Substitutions in an antibody Fv modelled against ParA

Target, the chromosome partitioning protein ParA from Myxococcia (possibly a single domain): MPRQQLSDALQALHQELESAQEIAADDRQALLQAAKEIQEALSRSEDERERAEEETLGQRVSSLIEELETSHPRFAETLRSVSEALSNLGI

Starting Fv: VH: QVQLQQSGPGLVKPSQTLSLTCTVAGGSVSARYSAWSWIRQPAGKGLEWIGRIDSDGSTNYNPSLKSRVTISVDTSKNQFSLRLSSVTAEDTAVYYCARHGGLIGGYNYYMDVWGKGTTVTVSS VL: AIRMTQSPSSLSASVGDRVTITCQASQDVWYFLNWYQQKPGKAPKLLIYVADVLHTGVPSRFSGSGFGTDFTFTISSLQPEDIATYYCQQTRFSPSTFGQGTKLEIK

A model of the two together, with the target as the first chain:
């Protein structure tokens, strides 16, 4: 269930990125980098995940929520789903 | 640990249907984070993606082949298969099956396990 | 379909050389760009996914970079076993498409 929750949240994040028309280039790049790190984490085995920098991923997602919740509330909503799923995986 | 074992005929006559099967060993064809593709390569040429089937049974085909392609899964045999109808000499190639790793978000379809390939010749 | 153009189509280099291959997509593929190695008579082997992440077990002399439309694949110090054809692949758009390949030979 937790891996599927993160997979669904990542799919939602990609869909928001596809439909976004007015996002600053730096914000778009930060969101794509976060999405890439989520995909990498989902691709790893449990043993390989013990060496990942997953704690910094959770912090980056939280920072993006704070940066975007006023200007891009849909992205912030999607990122909260990502954050919840990461927490459920112990990330 | 997952391995793919290909089977099927190496010689097919024009206008017939090419039918190839890929058996999954060391894993399940129904695994949630996996998808399964067919790719072909004419001799001395590059790779052409034919299509993919996801774990939920949904398919995505190369439009250049779409009307002639069917990809299917047989969960009881742990296999996925390719049917390519109405073949011509242009369909002569090495055919590969592959597993996609990291299937998340509908975009990241890298192929981390490949079959050894089946050489298919379409000739009278 | 998205056209993927690799440069060069072929090259020869000496053991120890730094080798660089480029891949250009006809549209923005974000980071959904993979690199494969294919030795003669063998199936392709995944080296790099999502532009710059090494697949498990791939030697660290291989690397990738890029985002959007322009991508680079590098072998930092060419080894004899690196004789192969190298392919890029985009996976953002269906149909997924490969570059035409870069054939690498050792002098």

Heavy-chain (HC) and light-chain (LC) residues are numbered sequentially along each chain, and residues without a chain label belong to the target. All structures were computed, and every effect on binding reported here comes from calculation rather than experiment.

The site was a helical surface of the target. In the starting model, HC I104 lay against S7, while HC Y107, LC Y31 and LC F32 surrounded H14. LC W30 covered L17, E18 and L32, and LC Y31 also rested on L32, A35 and K36. Salt bridges joined LC D28 to R28, LC D52 to K36 and LC R92 to E18. Each mutant was made from, and compared with, the baseline, the best design up to that point.

(1) HC G102P/HC Y107F/LC F32L was predicted to be neutral. In CDR-H3, HC F107 kept the tyrosine's contact with H14, and HC 102 had no stable contact before or after. In CDR-L1, LC L32 left H14 and only grazed Q39, while HC Y33 gained a hydrogen bond to Q4. The ring at HC 107 may have sufficed without its hydroxyl, although opposing effects could have cancelled. The baseline was kept.

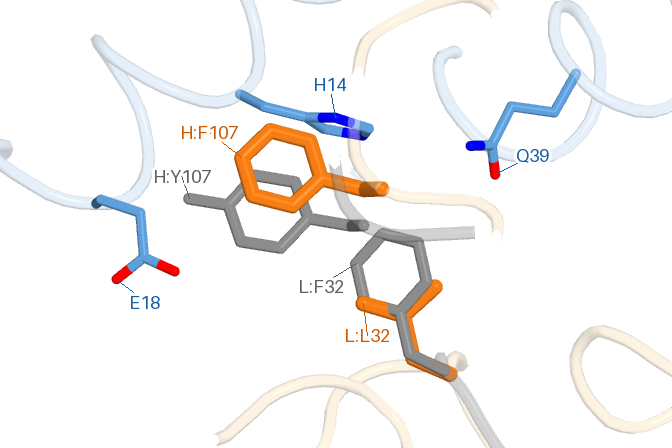
HC Y107F and LC F32L near target H14, E18 and Q39, with old side chains in gray, new ones in orange and target residues in blue. In every panel, a dashed line is a polar contact in that particular model; only those that persist from model to model count as bonds in the text.

(2) HC G57R left predicted binding about the same and was not adopted. Neither residue at this CDR-H2 position engaged the target, so the added charge apparently had no partner.

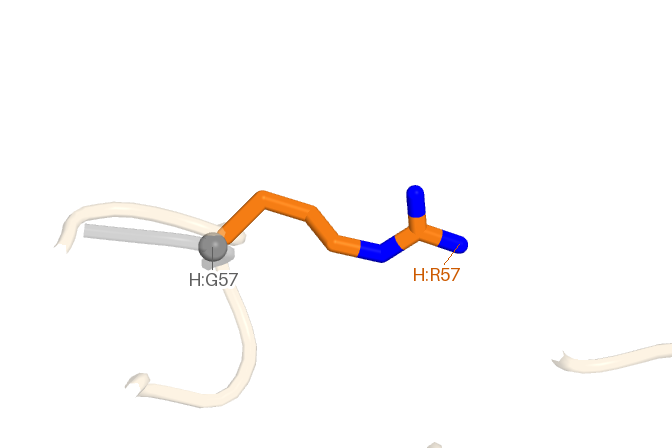
HC G57R, with no target residue close enough to be drawn.

(3) HC R32L/HC G102L/HC Y110S came out far behind in the prediction and was discarded. The complex could not be modelled reliably. HC R32, in CDR-H1, and HC G102 had made no lasting contacts, and HC Y110, in CDR-H3, had only brushed S43. These contacts did not explain the loss; an altered loop shape was one possibility.

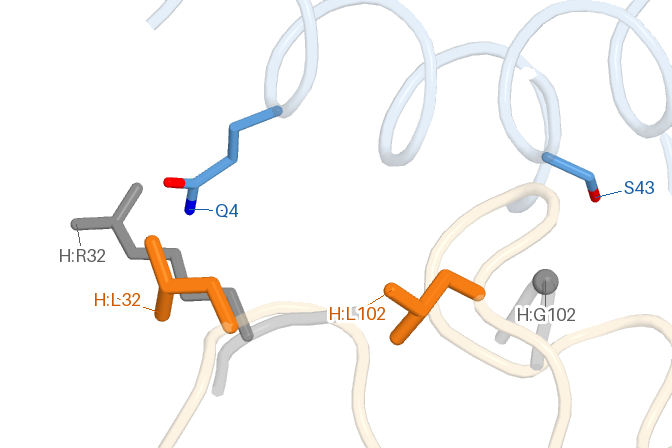
HC G102L and HC R32L laid onto the baseline pose, with target Q4 and S43.

(4) HC Y107K was predicted to impair binding severely and was dropped. The tyrosine had rested against H14, whereas the lysine mutant had no dependable binding orientation. A flexible, charged chain was probably a poor replacement for a flat ring against histidine.

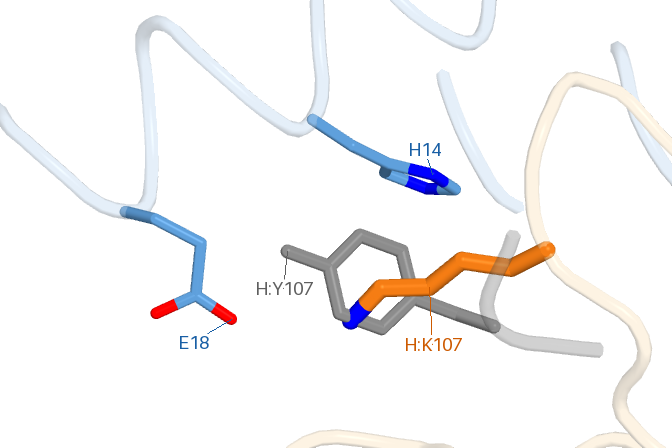
HC Y107K with target H14 and E18.

(5) HC R32E/HC D56S/LC V53A came out ahead in the prediction and became the baseline. Neither HC position, in CDR-H1 and CDR-H2 respectively, held a contact before or after. In CDR-L2, LC A53 still met E40, and neighbouring LC V50 gained contacts with Q39 and E40. The smaller side chain may have let this loop settle closer, but no substitution could be credited individually.

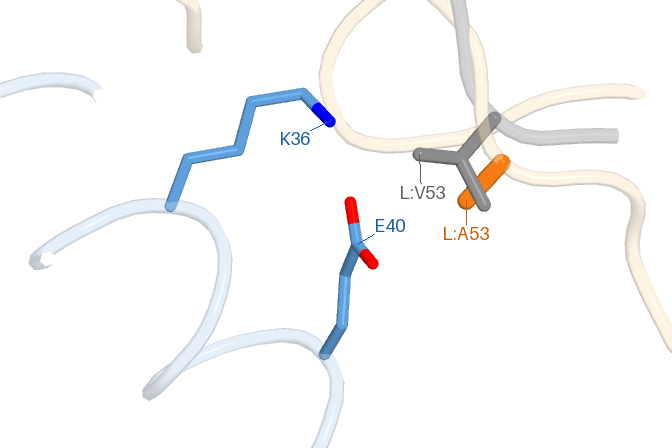
LC V53A with target K36 and E40.

(6) HC Y109P was predicted to be beneficial and was carried forward. The CDR-H3 tyrosine had lain against Q39, whereas the proline made no stable contact in this model. LC Y31 gained a contact with Q39, and HC I104 lost one with L10. Proline may have stiffened the loop or cleared room for LC Y31.

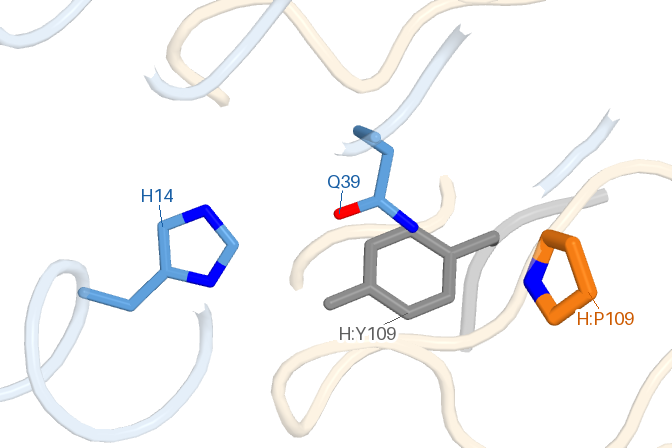
HC Y109P with target H14 and Q39.

(7) HC Y107R was predicted to be strongly deleterious and was set aside. In the current baseline, the tyrosine both contacted H14 and hydrogen-bonded to E18. Arginine did neither and merely skimmed Q39. LC Y31 also lost its hydrogen bond to the A35 backbone, and new contacts from HC I104 to S7 and HC P109 to Q39 did not compensate. As with lysine, a positive charge seemed unable to replace the ring, despite the acidic E18 nearby.

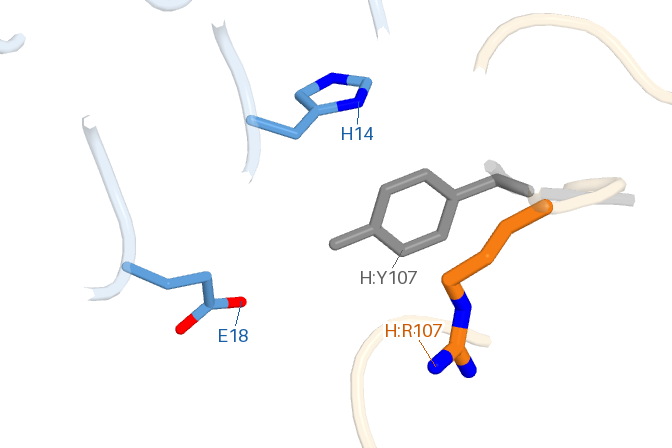
HC Y107R with target H14 and E18.

(8) LC Y49Q came out behind in the prediction, so the baseline stood. This framework tyrosine had lain against S43, and glutamine formed a hydrogen bond to it instead. An exposed hydrogen bond competes with water and was probably worth less than the ring's broad contact.

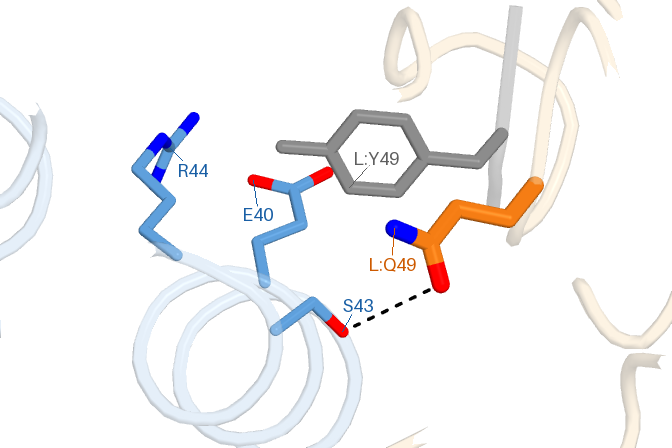
LC Y49Q with target E40, S43 and R44.

(9) For LC Y31N, a large loss of binding was predicted, and the substitution was not kept. No reliable complex emerged. This CDR-L1 tyrosine had hydrogen-bonded to H14 and the A35 backbone while lying along A35, K36 and Q39. Asparagine can form hydrogen bonds but presumably lacked the reach and surface to span these residues.

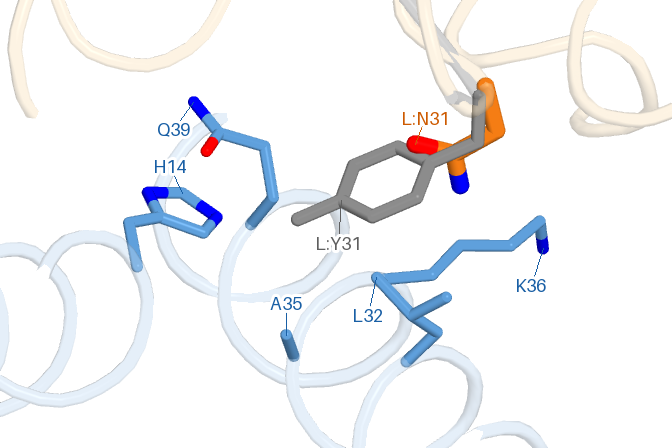
LC Y31N laid onto the baseline pose, with target H14, L32, A35, K36 and Q39.

(10) HC Y33L/HC I104W/LC T56P fell far behind in the prediction and was abandoned. Its placement on the target was uncertain. Previously, HC Y33 in CDR-H1 had contacted Q4, HC I104 in CDR-H3 had contacted Q39, and LC T56 in CDR-L2 had hydrogen-bonded to E48. Loss of the ring, crowding by tryptophan or removal of the threonine hydroxyl could each have contributed.

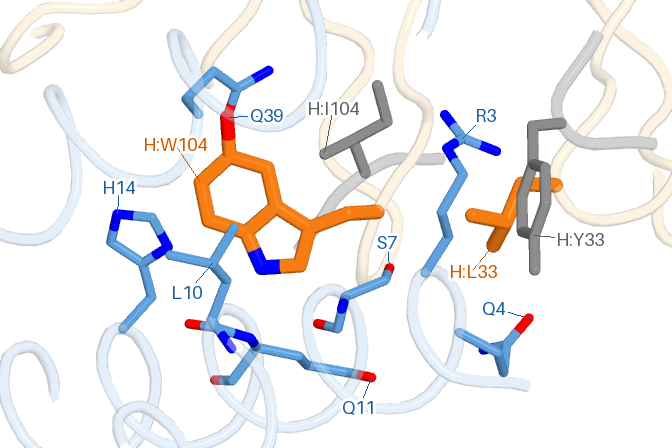
HC I104W and HC Y33L with target R3, Q4, S7, L10, Q11, H14 and Q39.

(11) HC G105H/LC Y31L/LC Y49R was predicted to impair binding greatly and was rejected. The model gave no trustworthy arrangement. HC G105, in CDR-H3, had lightly touched S7 and Q11, leaving perhaps little room for histidine. The mutant also removed the LC tyrosines facing H14 and S43. Replacing either alone had already been unfavourable, but the individual shares here were unresolved.

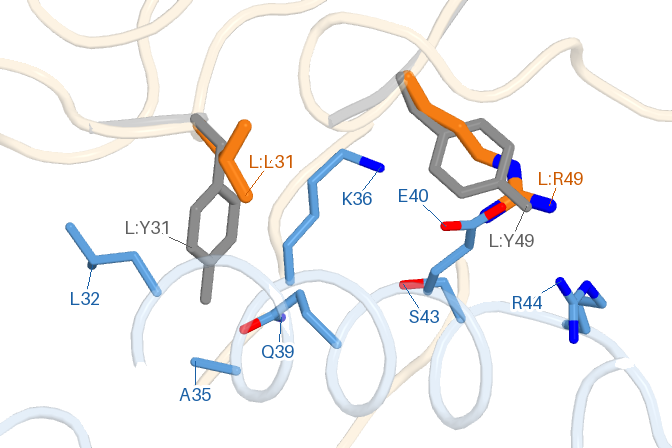
LC Y31L and LC Y49R laid onto the baseline pose, with target L32, A35, K36, Q39, E40, S43 and R44.

(12) HC A31S/HC D54L/LC A53V was predicted to be deleterious and was not retained. The HC positions, in CDR-H1 and CDR-H2, had no steady partner in either model. The restored LC V53 still touched E40, but LC V50 lost its contacts with K36 and E40. This roughly mirrored mutant 5 and suggested a preference for alanine, though neither mutant isolated it.

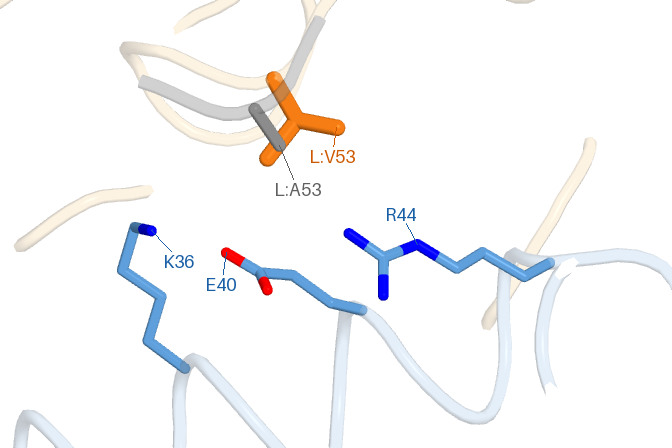
LC A53V with target K36, E40 and R44.

(13) HC I104S was predicted to improve binding and gave the new baseline. Isoleucine had contacted Q39, whereas serine only brushed S7. HC Y33 gained contacts with S7 and D8, including a hydrogen bond to D8, while LC W30 lost H14 and LC Y31 lost Q39. The benefit was probably indirect, with less bulk in CDR-H3 letting CDR-H1 approach the target's N-terminal helix.

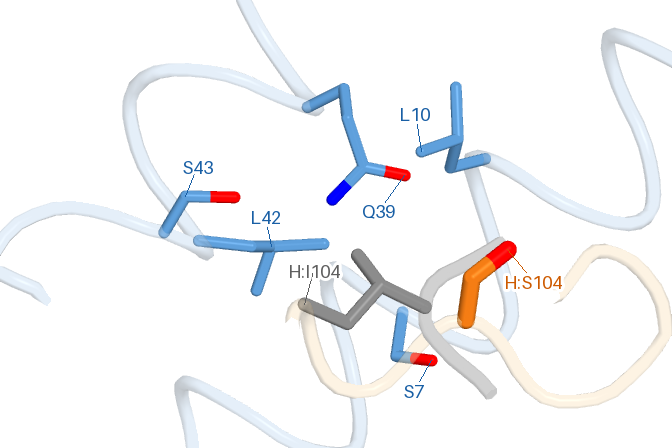
HC I104S with target S7, L10, Q39, L42 and S43.

(14) HC G57R, made on this newer baseline, was predicted to be neutral and was left out. As in mutant 2, neither glycine nor arginine formed a lasting contact, consistent with a position outside the interface.

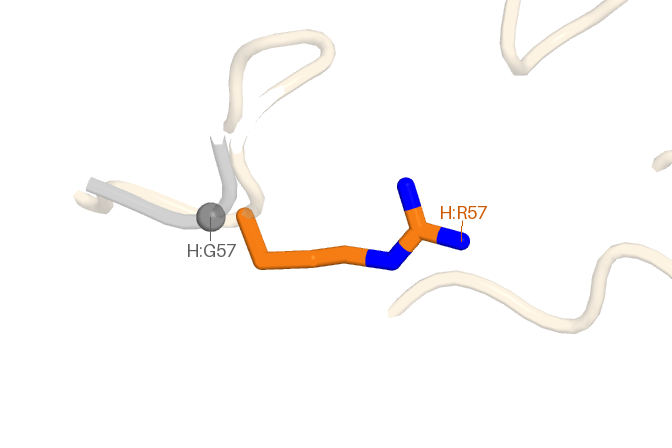
HC G57R, with no target residue within drawing range.

(15) With HC Y110F, predicted binding was essentially unchanged, and tyrosine was kept. Phenylalanine preserved the ring's contact with S43 but could not form the hydrogen bond to it, which therefore appeared to contribute little.

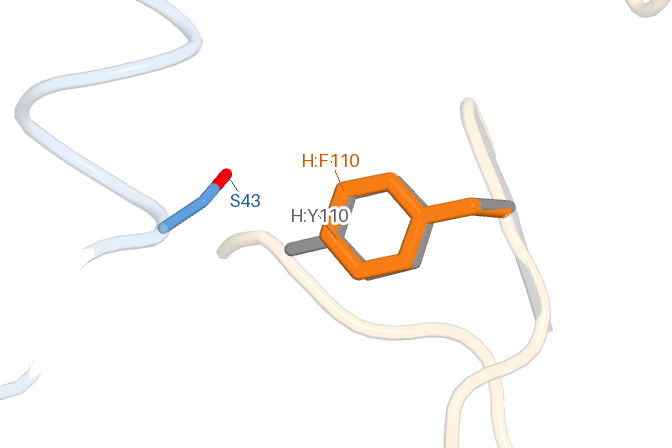
HC Y110F with target S43.

(16) HC G105D came out behind in the prediction and was not adopted. Both residues touched Q11 only marginally, but the mutant lost the hydrogen bond from the HC G102 backbone to Q39. Glycine may have allowed a loop conformation that aspartate disfavoured.

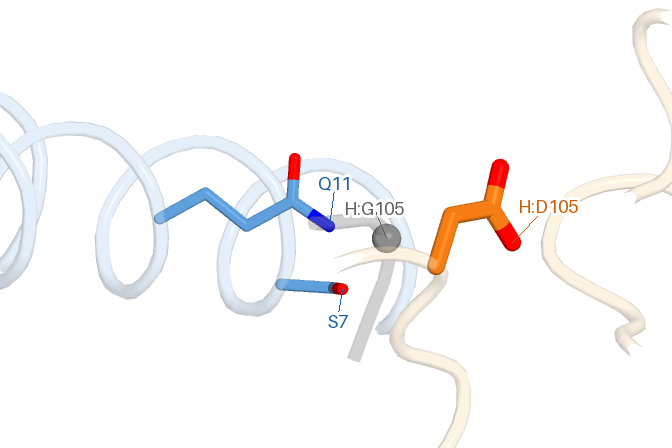
HC G105D with target S7 and Q11.

The best design overall was mutant 13, carrying HC R32E/HC D56S/HC I104S/HC Y109P/LC V53A. It came out far ahead of the starting Fv in the prediction, and its interface was modelled with confidence.

Final Fv: VH: QVQLQQSGPGLVKPSQTLSLTCTVAGGSVSAEYSAWSWIRQPAGKGLEWIGRIDSSGSTNYNPSLKSRVTISVDTSKNQFSLRLSSVTAEDTAVYYCARHGGLSGGYNPYMDVWGKGTTVTVSS VL: AIRMTQSPSSLSASVGDRVTITCQASQDVWYFLNWYQQKPGKAPKLLIYVADALHTGVPSRFSGSGFGTDFTFTISSLQPEDIATYYCQQTRFSPSTFGQGTKLEIK

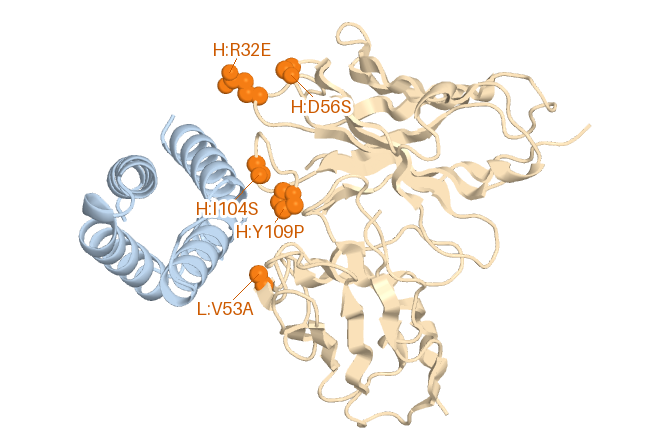
The final complex, with the target in pale blue, the binder in pale orange and side chains that differ from the start as orange spheres.

Taken together, the predictions favoured aromatic side chains against this helical surface. The clearest cases were tyrosine at LC 31, spanning H14 and the L32 to K36 stretch, and a ring at HC 107 against H14. Tyrosine was preferred to glutamine at LC 49, beside E40 and S43, and either tyrosine or phenylalanine suited HC 110. The final model also used HC Y33 at Q4, S7 and D8, LC W30 at L17, E18 and L32, a hydrogen bond from LC T56 to E48, and salt bridges from LC D52 to K36 and LC R92 to E18, although none was tested alone.

Around these anchors, the predictions favoured compact residues: serine at HC 104, glycine at HC 105, proline at HC 109 (which contacted Q39 in the final model) and, less certainly, alanine at LC 53. They argued against a basic residue at HC 107, aspartate at HC 105, and exchanging the tyrosines at LC 31 or LC 49 for smaller polar side chains.